# A nanobody interface with a HicB-like antitoxin

The target was a protein containing a HicB-like antitoxin domain, a family known from toxin-antitoxin systems. The site ran across several strands, an adjoining loop and the end of a helix, mixing hydrophobic patches with charged side chains.

Target sequence: MRKVIQFSIYKGDLYYVAEGINIPVVTQGKTLDELINNLKEALQLFLEDEDLSKYDIQTNPAIIANIELNNLIYA

Starting nanobody: EVQLVESGGGLVQPGGSLTLSCAASGSTSGIRIMAWYRQAPGKKRELVAGIFSRGNTIYADSVKGRFTISRDNAKNSVYLQMNSLRAEDTAVYYCAVTTIGREVTQHWGQGTLVTVSS

Predicted starting complex, target first:
């Protein structure tokens, strides 16, 4: 079964970071909005040069991002 | 600036094994991805395997189950264990690292030739 493009998003020391799960892409942004814009740009460049079937990813794939939340209050 | 030194390539029989090594030096604090790519004559460079600084790994379908990527963070080194080699694995193998800092930048080694021939 072919897969979709997946990312993990987390806050580093000063920047939000997006790391690929199944593709070799990483980017960052000072705000979440900036990160999403940089991610779109990085993905467009990646897709121009790559055959997604070599990564076991379907054509016209959905993009799923997992966001780590680290400011929650736990009882 | 990041410098990459590759080693371990050579001539090997089908079914044989090789280990490729790549050591990164210079401005290494921003490394987020260490990877191996390969390029056979007349073909585009393609990802073989990658490892993220947080430990996640990615493999091309053509090498899954045969190749293993690993790293040594203390040495800023990445390794590719290649087993069950086939003629179609013949290529120049390139170490690449992706750094994150002011910009996201990809750095490339000079390449090491792997020839699988009977």
């Amino acid at each position: 079964m072919r897969k979709v493009i997946q990312f993990s998003i987390y806050k580093g020391d000063l920047y939000y970071v997006a790391e690929g799960i199944n593709i070799p892409v990483v980017t960052q942004g000072k705000t979440l909005d900036e990160l999403i814009n940089n991610l779109k740009e990085a993905l467009q460049l990646f897709l121009e040069d790559e055959d997604l079937s070599k990564y076991d990813i379907q054509t016209n794939p959905a993009i799923i991002a997992n966001i780590e939340l680290n400011n929650l209050i736990y009882a | 600036e990041v410098q990459l030194v590759e080693s371990g390539g050579g001539l090997v029989q089908p079914g044989g094994s090789l280990t490729l090594s790549c050591a990164a030096s210079g401005s290494t604090s921003g490394i987020r991805i260490m990877a191996w790519y390969r390029q056979a004559p007349g073909k585009k460079r393609e990802l073989v395997a990658g490892i993220f600084s947080r430990g996640n790994t990615i493999y091309a379908d053509s090498v899954k189950g045969r190749f293993t990527i690993s790293r040594d963070n203390a040495k800023n080194s990445v390794y590719l264990q290649m087993n069950s080699l086939r003629a179609e694995d013949t290529a120049v193998y390139y170490c690449a690292v992706t750094t994150i800092g002011r910009e996201v930048t990809q750095h490339w080694g000079q390449g090491t030739l792997v020839t699988v021939s009977s």

All structures and changes in binding came from computation, not measurement. Numbering is sequential along each chain and follows no antibody scheme. Every replacement was in the nanobody, and each variant was built on and compared with the running best.

At the start, CDR1 laid I33 against target P24, V25 and V26, while its R32 formed a salt bridge with target E19. In CDR2, F52, N56 and I58 lined target E19 to P24, and R54 paired with target E68. CDR3 covered target V26 to Q28, and the framework met target K54 and Y55.

## CDR1 and CDR2 along the target's strands and loop

I33R+R54G+I100Y scored far below the starting design. No reliable pose emerged, so only the old contacts could suggest why. The variant put a charge where I33 had met a hydrophobic patch, removed the arginine paired with target E68, and enlarged the side chain beside target T27 and Q28. Any of these could have been costly.

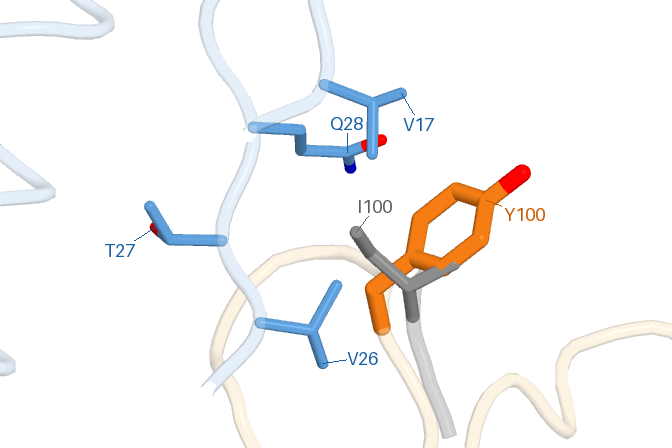
I100Y is overlaid on the earlier pose, with the old side chain gray, the new one orange, and target V17, V26, T27 and Q28 blue. Each close-up shows one of several predicted models, with close polar atoms joined by dashes; the discussion ignores those that don't recur across predictions.

With F52N+I58K, computed binding went down, and the nanobody's placement became uncertain. F52 had rested on target E19 and G20, and I58 on target N22, I23 and P24. Making both side chains polar may have removed too much hydrophobic cover from this stretch.

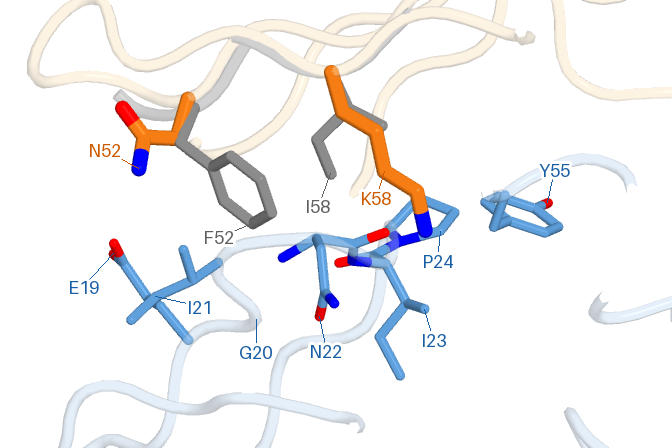
F52N+I58K is overlaid on the earlier pose beside target E19 to P24 and Y55.

R32T+F52M+S53E left computed binding about level and was not kept. Threonine gave up the arginine's bonds to target Y10 and E19, and the new glutamate sat near the like charge of target E19. Gains may have offset this: methionine reached target N22 to P24, while nanobody L47 and R54 added hydrogen bonds to target Y55 and S8, respectively.

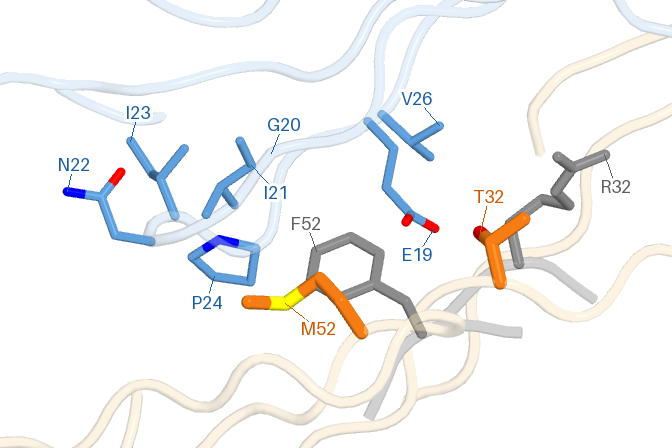
F52M and R32T are shown with target E19 to P24 and V26.

I33L+I58V was a better predicted binder and became the running best. Leucine kept only target P24 from the old hydrophobic patch, and valine exchanged target P24 for Y55. Nanobody V104 gained contact with target Q28, but R32 lost its salt bridge. These mixed changes did not clearly explain the gain.

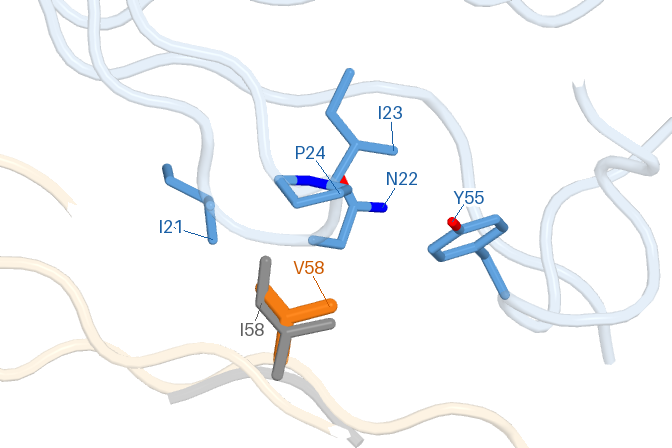
I58V is shown beside target I21 to P24 and Y55.

The predicted effect of R32K+R54K was strongly negative. Nanobody K32 still touched target V26 and hydrogen-bonded to target Y10, while the lysine at 54 retained both target Y10 and the salt bridge to E68. The contacts did not account for the drop, but preserving charge was evidently not enough.

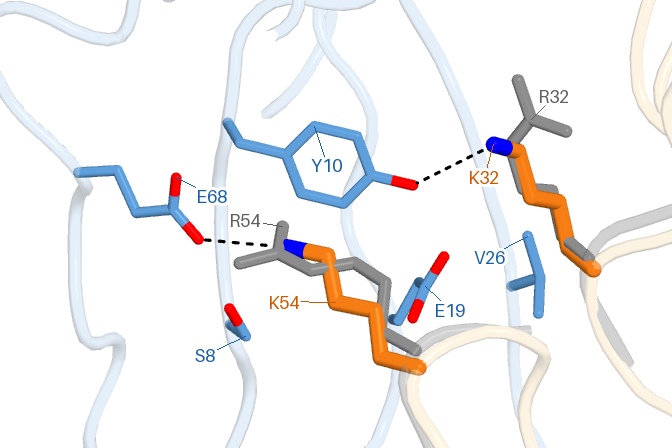
R54K and R32K are shown with target S8, Y10, E19, V26 and E68.

R54Y+N56G scored below the running best. Tyrosine left target Y10 and E68 to lie against E19 and hydrogen-bond to the G20 backbone. Glycine lost the asparagine's bond to the backbone of target I21. Nanobody R32 regained its salt bridge with target E19, which apparently did not make up for these losses.

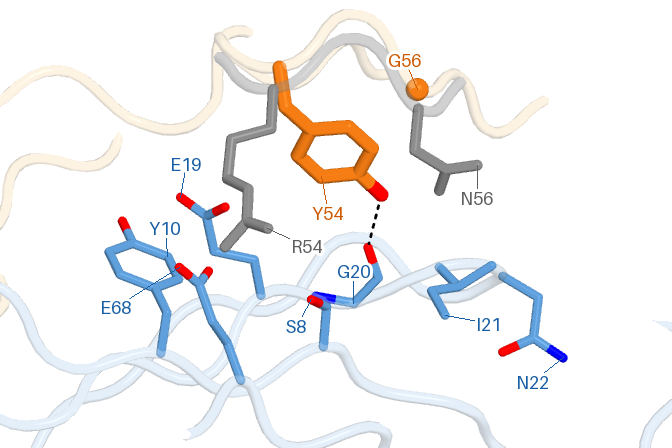
R54Y+N56G is shown with target S8, Y10, E19 to N22 and E68.

## The CDRs on either side of target P24

Computed binding fell sharply with L33M+V58K+V104I, which gave no dependable pose. Two replacements preserved hydrophobic character, whereas lysine brought a charge to where V58 had met target N22, I23 and Y55. That made lysine a plausible cause, though it was not tested alone.

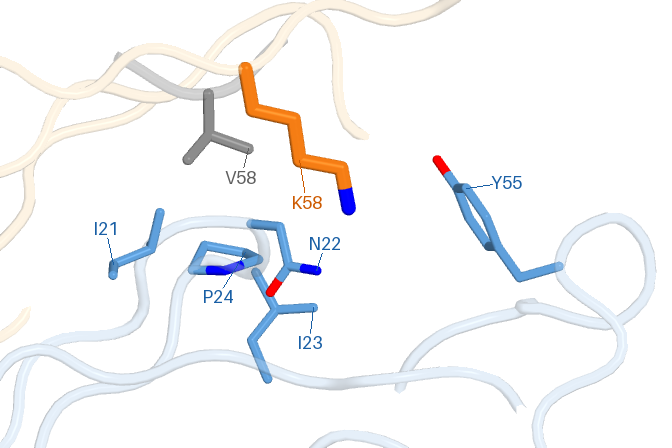
V58K is shown beside target I21 to P24 and Y55.

F52N+V58K+V104L was a much poorer predicted binder and could not be placed with confidence. It removed the ring that had covered target E19, G20, P24 and V25, and altered the valine beside target T27 and Q28. Lysine at 58 again accompanied a loss, consistent with that position preferring a nonpolar side chain.

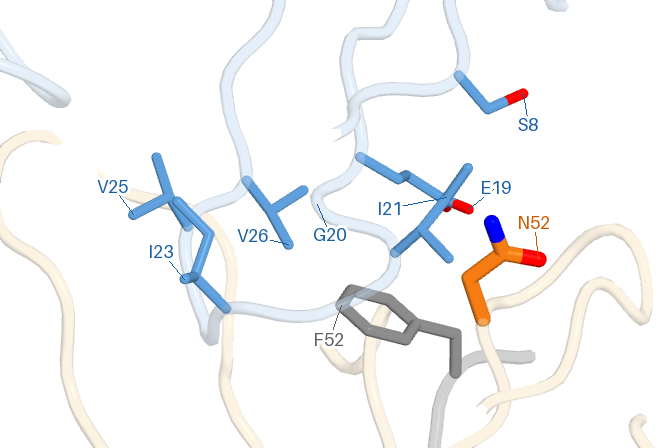
F52N is shown with target S8, E19 to I21, I23, V25 and V26.

F52R+R54A+N56M scored far below the running best, with its pose unresolved. Alanine could not replace the salt bridge to target E68, and methionine lacked the amide suited to bonding with the target I21 backbone. Arginine at 52 also put a charge against a partly hydrophobic surface.

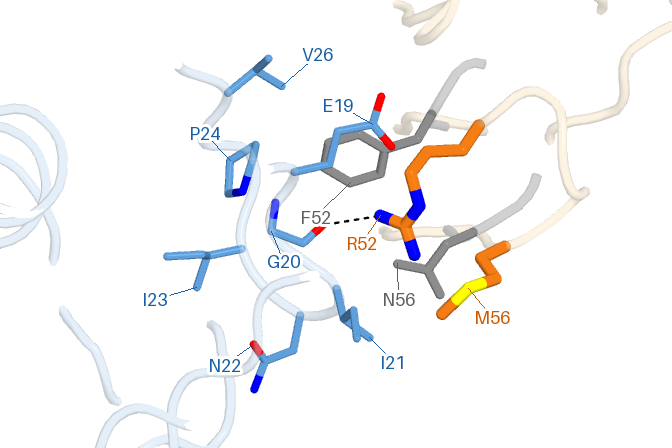
F52R and N56M are shown with target E19 to P24 and V26.

For L33A+Y59F+V104W, the predicted effect was large and negative. Alanine shortened the side chain that had touched target P24, tryptophan added bulk near target T27 and Q28, and nanobody Y59 had made no lasting target contact. No trustworthy pose was available to help separate these effects.

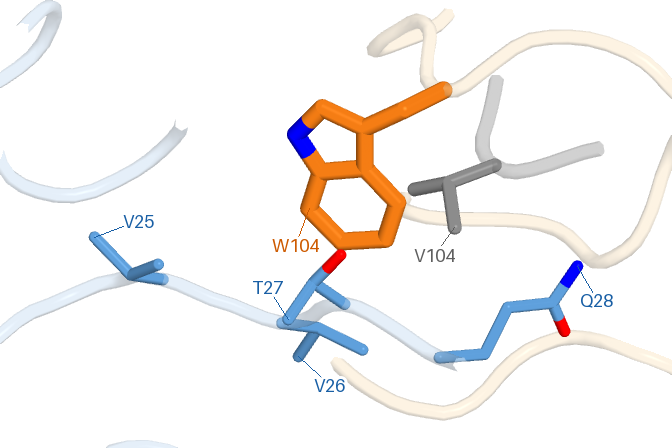
V104W is overlaid on the earlier pose beside target V25 to Q28.

F52R+S53H+R102I sent computed binding steeply down and left the binding mode unclear. Nanobody S53 had only grazed target E19, as R102 had target Y15 and Q28. F52 had been far more engaged, so suspicion fell on its replacement by arginine, without clearing the other two.

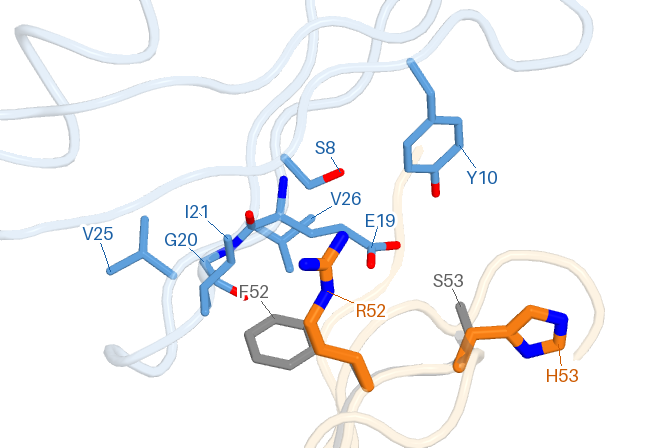
F52R and S53H are overlaid on the earlier pose near target S8, Y10 and E19 to I21.

F52M+G101S scored far below the running best and yielded no reliable pose. Methionine at 52 had been tolerated in a different combination, which pointed tentatively to serine. The backbone of G101 had hydrogen-bonded to target Q28, and glycine can adopt conformations that are difficult for other residues.

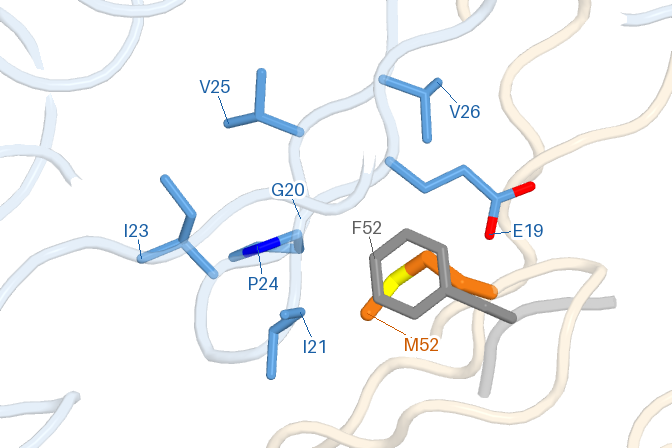
F52M is shown with target E19 to I21 and I23 to V26.

G101Y+V104Y made a far poorer predicted binder, again without a settled placement. Both original residues were small and contacted target Q28. Two aromatic rings may have crowded this region, or losing glycine may have reshaped CDR3.

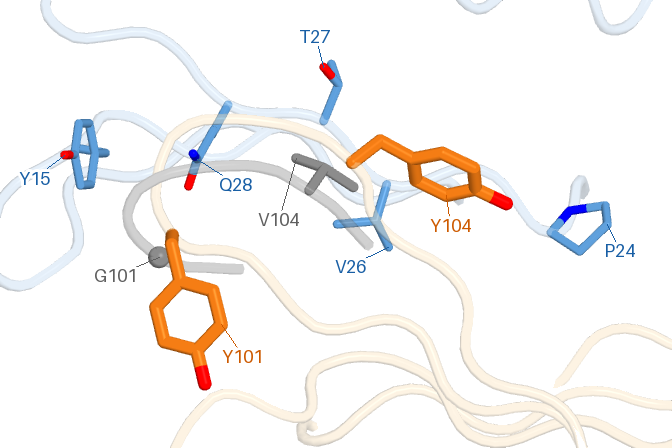
G101Y+V104Y is overlaid on the earlier pose with target Y15, P24 and V26 to Q28.

With L33N+N56D, computed binding dropped a long way, and no convincing complex was modelled. Asparagine put a polar group where leucine had met target P24. Aspartate, unlike nanobody N56, normally cannot donate a side-chain hydrogen bond, so the link to the target I21 backbone may also have suffered.

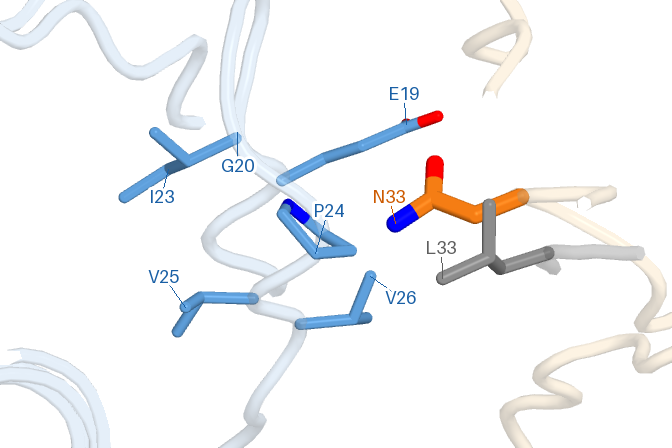
L33N is shown with target E19, G20 and I23 to V26.

## CDR2 beside target E19 and I21

F52N+N56F+V58I scored above the running best and took its place. Nanobody N52 stayed against target E19 and hydrogen-bonded to the G20 backbone. F56 traded a hydrogen bond for packing against target I21, and I58 recovered target P24. Nanobody S53 gained hydrogen bonds to target E19, although framework E46 and D61 lost their links to target K54.

Both earlier variants containing F52N had carried lysine at 58. Asparagine may therefore have suited this site when hydrophobic neighbours covered the target loop, but no single replacement could be credited.

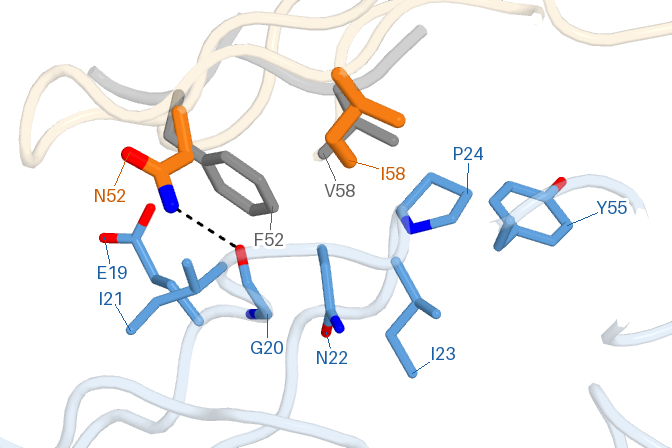
V58I and F52N are shown with target E19 to P24 and Y55.

## The hydrophobic surface from target I21 to V26

Computed binding went up with L33I+V104W, and both replacements were carried forward. The pose shifted: where valine had touched target T27 and Q28, tryptophan lay across P24, V25, V26 and the helix residue F46, a nonpolar surface suited to its broad ring. I33 added contact with target G20. Framework Y37 reached target K54 and Y55, and K44 paired with target D51, while nanobody R32 and N52 lost hydrogen bonds to target Y10 and G20, respectively.

Tryptophan had fared badly in the earlier variant with alanine at 33, so its value probably depended on its surroundings.

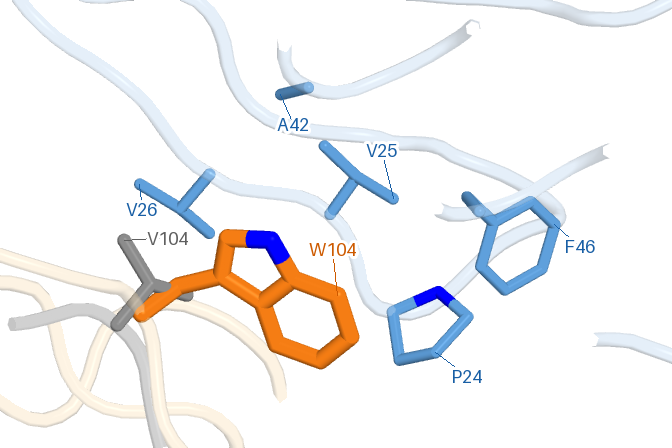
V104W is shown with target P24 to V26, A42 and F46, the old binder overlaid on the new pose.

I100T+W104V had a strongly negative predicted effect. Valine returned to target V26, T27 and Q28, leaving F46, and threonine only brushed the surface at target V26 and Q28 where isoleucine had packed. Nanobody Y37 also lost the target helix. Hydrogen bonds to target Y10 and G20 came back, suggesting that they were worth less than the lost packing.

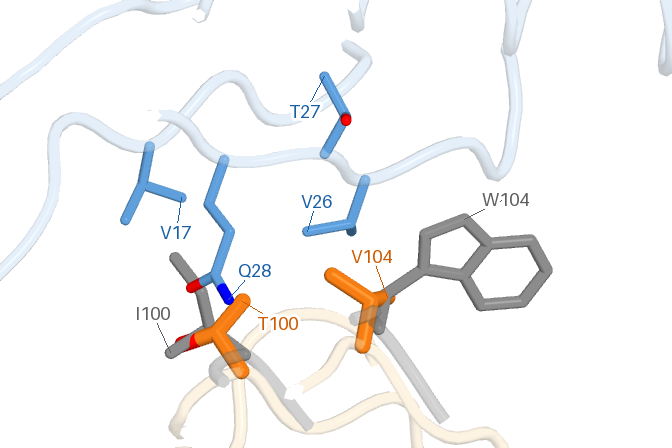
W104V and I100T are shown with target V17 and V26 to Q28, the old binder overlaid on the new pose.

F56N+W104L scored far below the running best and had no dependable pose. It removed the ring lying on target S8, I21 and N66 along with the one reaching target F46. Asparagine at 56 had served earlier designs, but the shifted interface may have relied on either or both aromatic contacts.

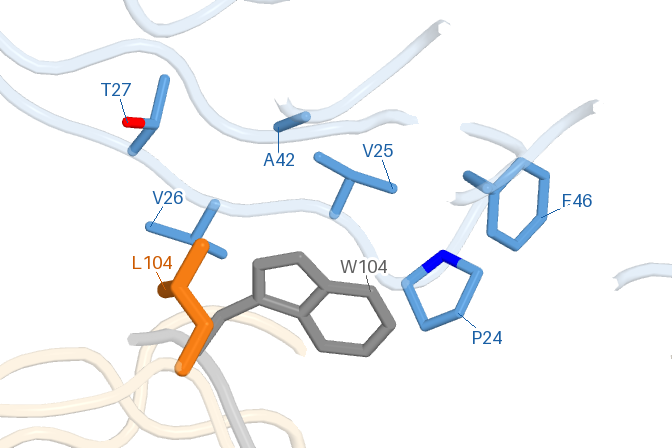
W104L is overlaid on the earlier pose with target P24 to T27, A42 and F46.

I33Q+R54Y+F56G was a much poorer predicted binder whose placement remained uncertain. Glutamine brought polarity to the position facing target P24 and V26, tyrosine could not form the salt bridge to target E68, and glycine left no side chain to cover target I21. Their separate costs were unknown.

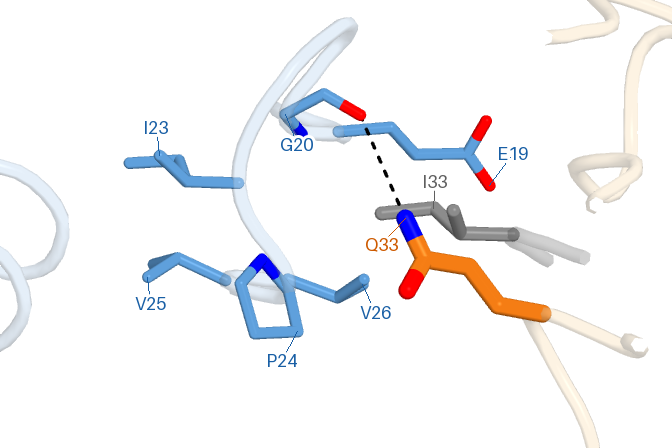
I33Q is shown with target E19, G20 and I23 to V26.

## The interface as a whole

The overall best was the variant made by L33I+V104W, which scored far above the start and had a confidently predicted interface. Because positions 33 and 58 had returned to isoleucine, its net difference from the start was F52N+N56F+V104W.

Final nanobody: EVQLVESGGGLVQPGGSLTLSCAASGSTSGIRIMAWYRQAPGKKRELVAGINSRGFTIYADSVKGRFTISRDNAKNSVYLQMNSLRAEDTAVYYCAVTTIGREWTQHWGQGTLVTVSS

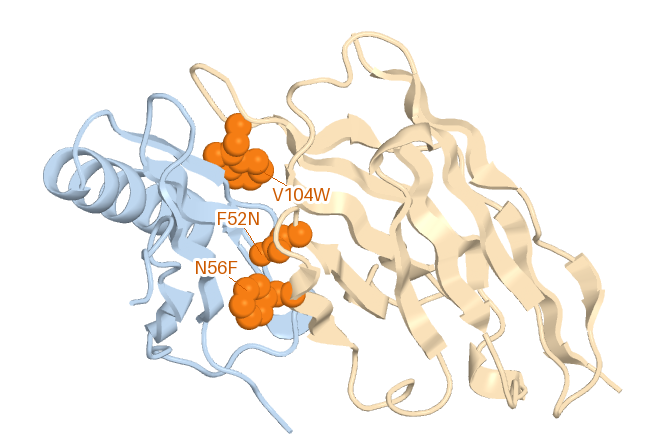
The final complex is shown with the target pale blue, the nanobody pale orange, and side chains that differ from the start as orange spheres.

The predictions favored hydrophobic cover from target I21 to V26. On the nanobody, this meant tryptophan at 104 reaching target F46, aliphatic side chains at 33 and 100 around target V26, and phenylalanine at 56 with isoleucine at 58 around target I21. Beside that cover they favored small polar residues at 52 and 53 near target E19, arginines at 32 and 54 facing target E19 and E68, and glycine at 101. Framework Y37, K44, L47 and D61 extended the modelled interface toward the target's helix and N-terminus.

Since replacements always came in combinations, what to avoid remained an inference. The predictions disfavored variants with lysine at nanobody position 58, arginine at 52, alanine or a polar residue at 33, or any tested substitute for R54 or G101. Once tryptophan occupied 104, they also disfavored combinations that shrank it.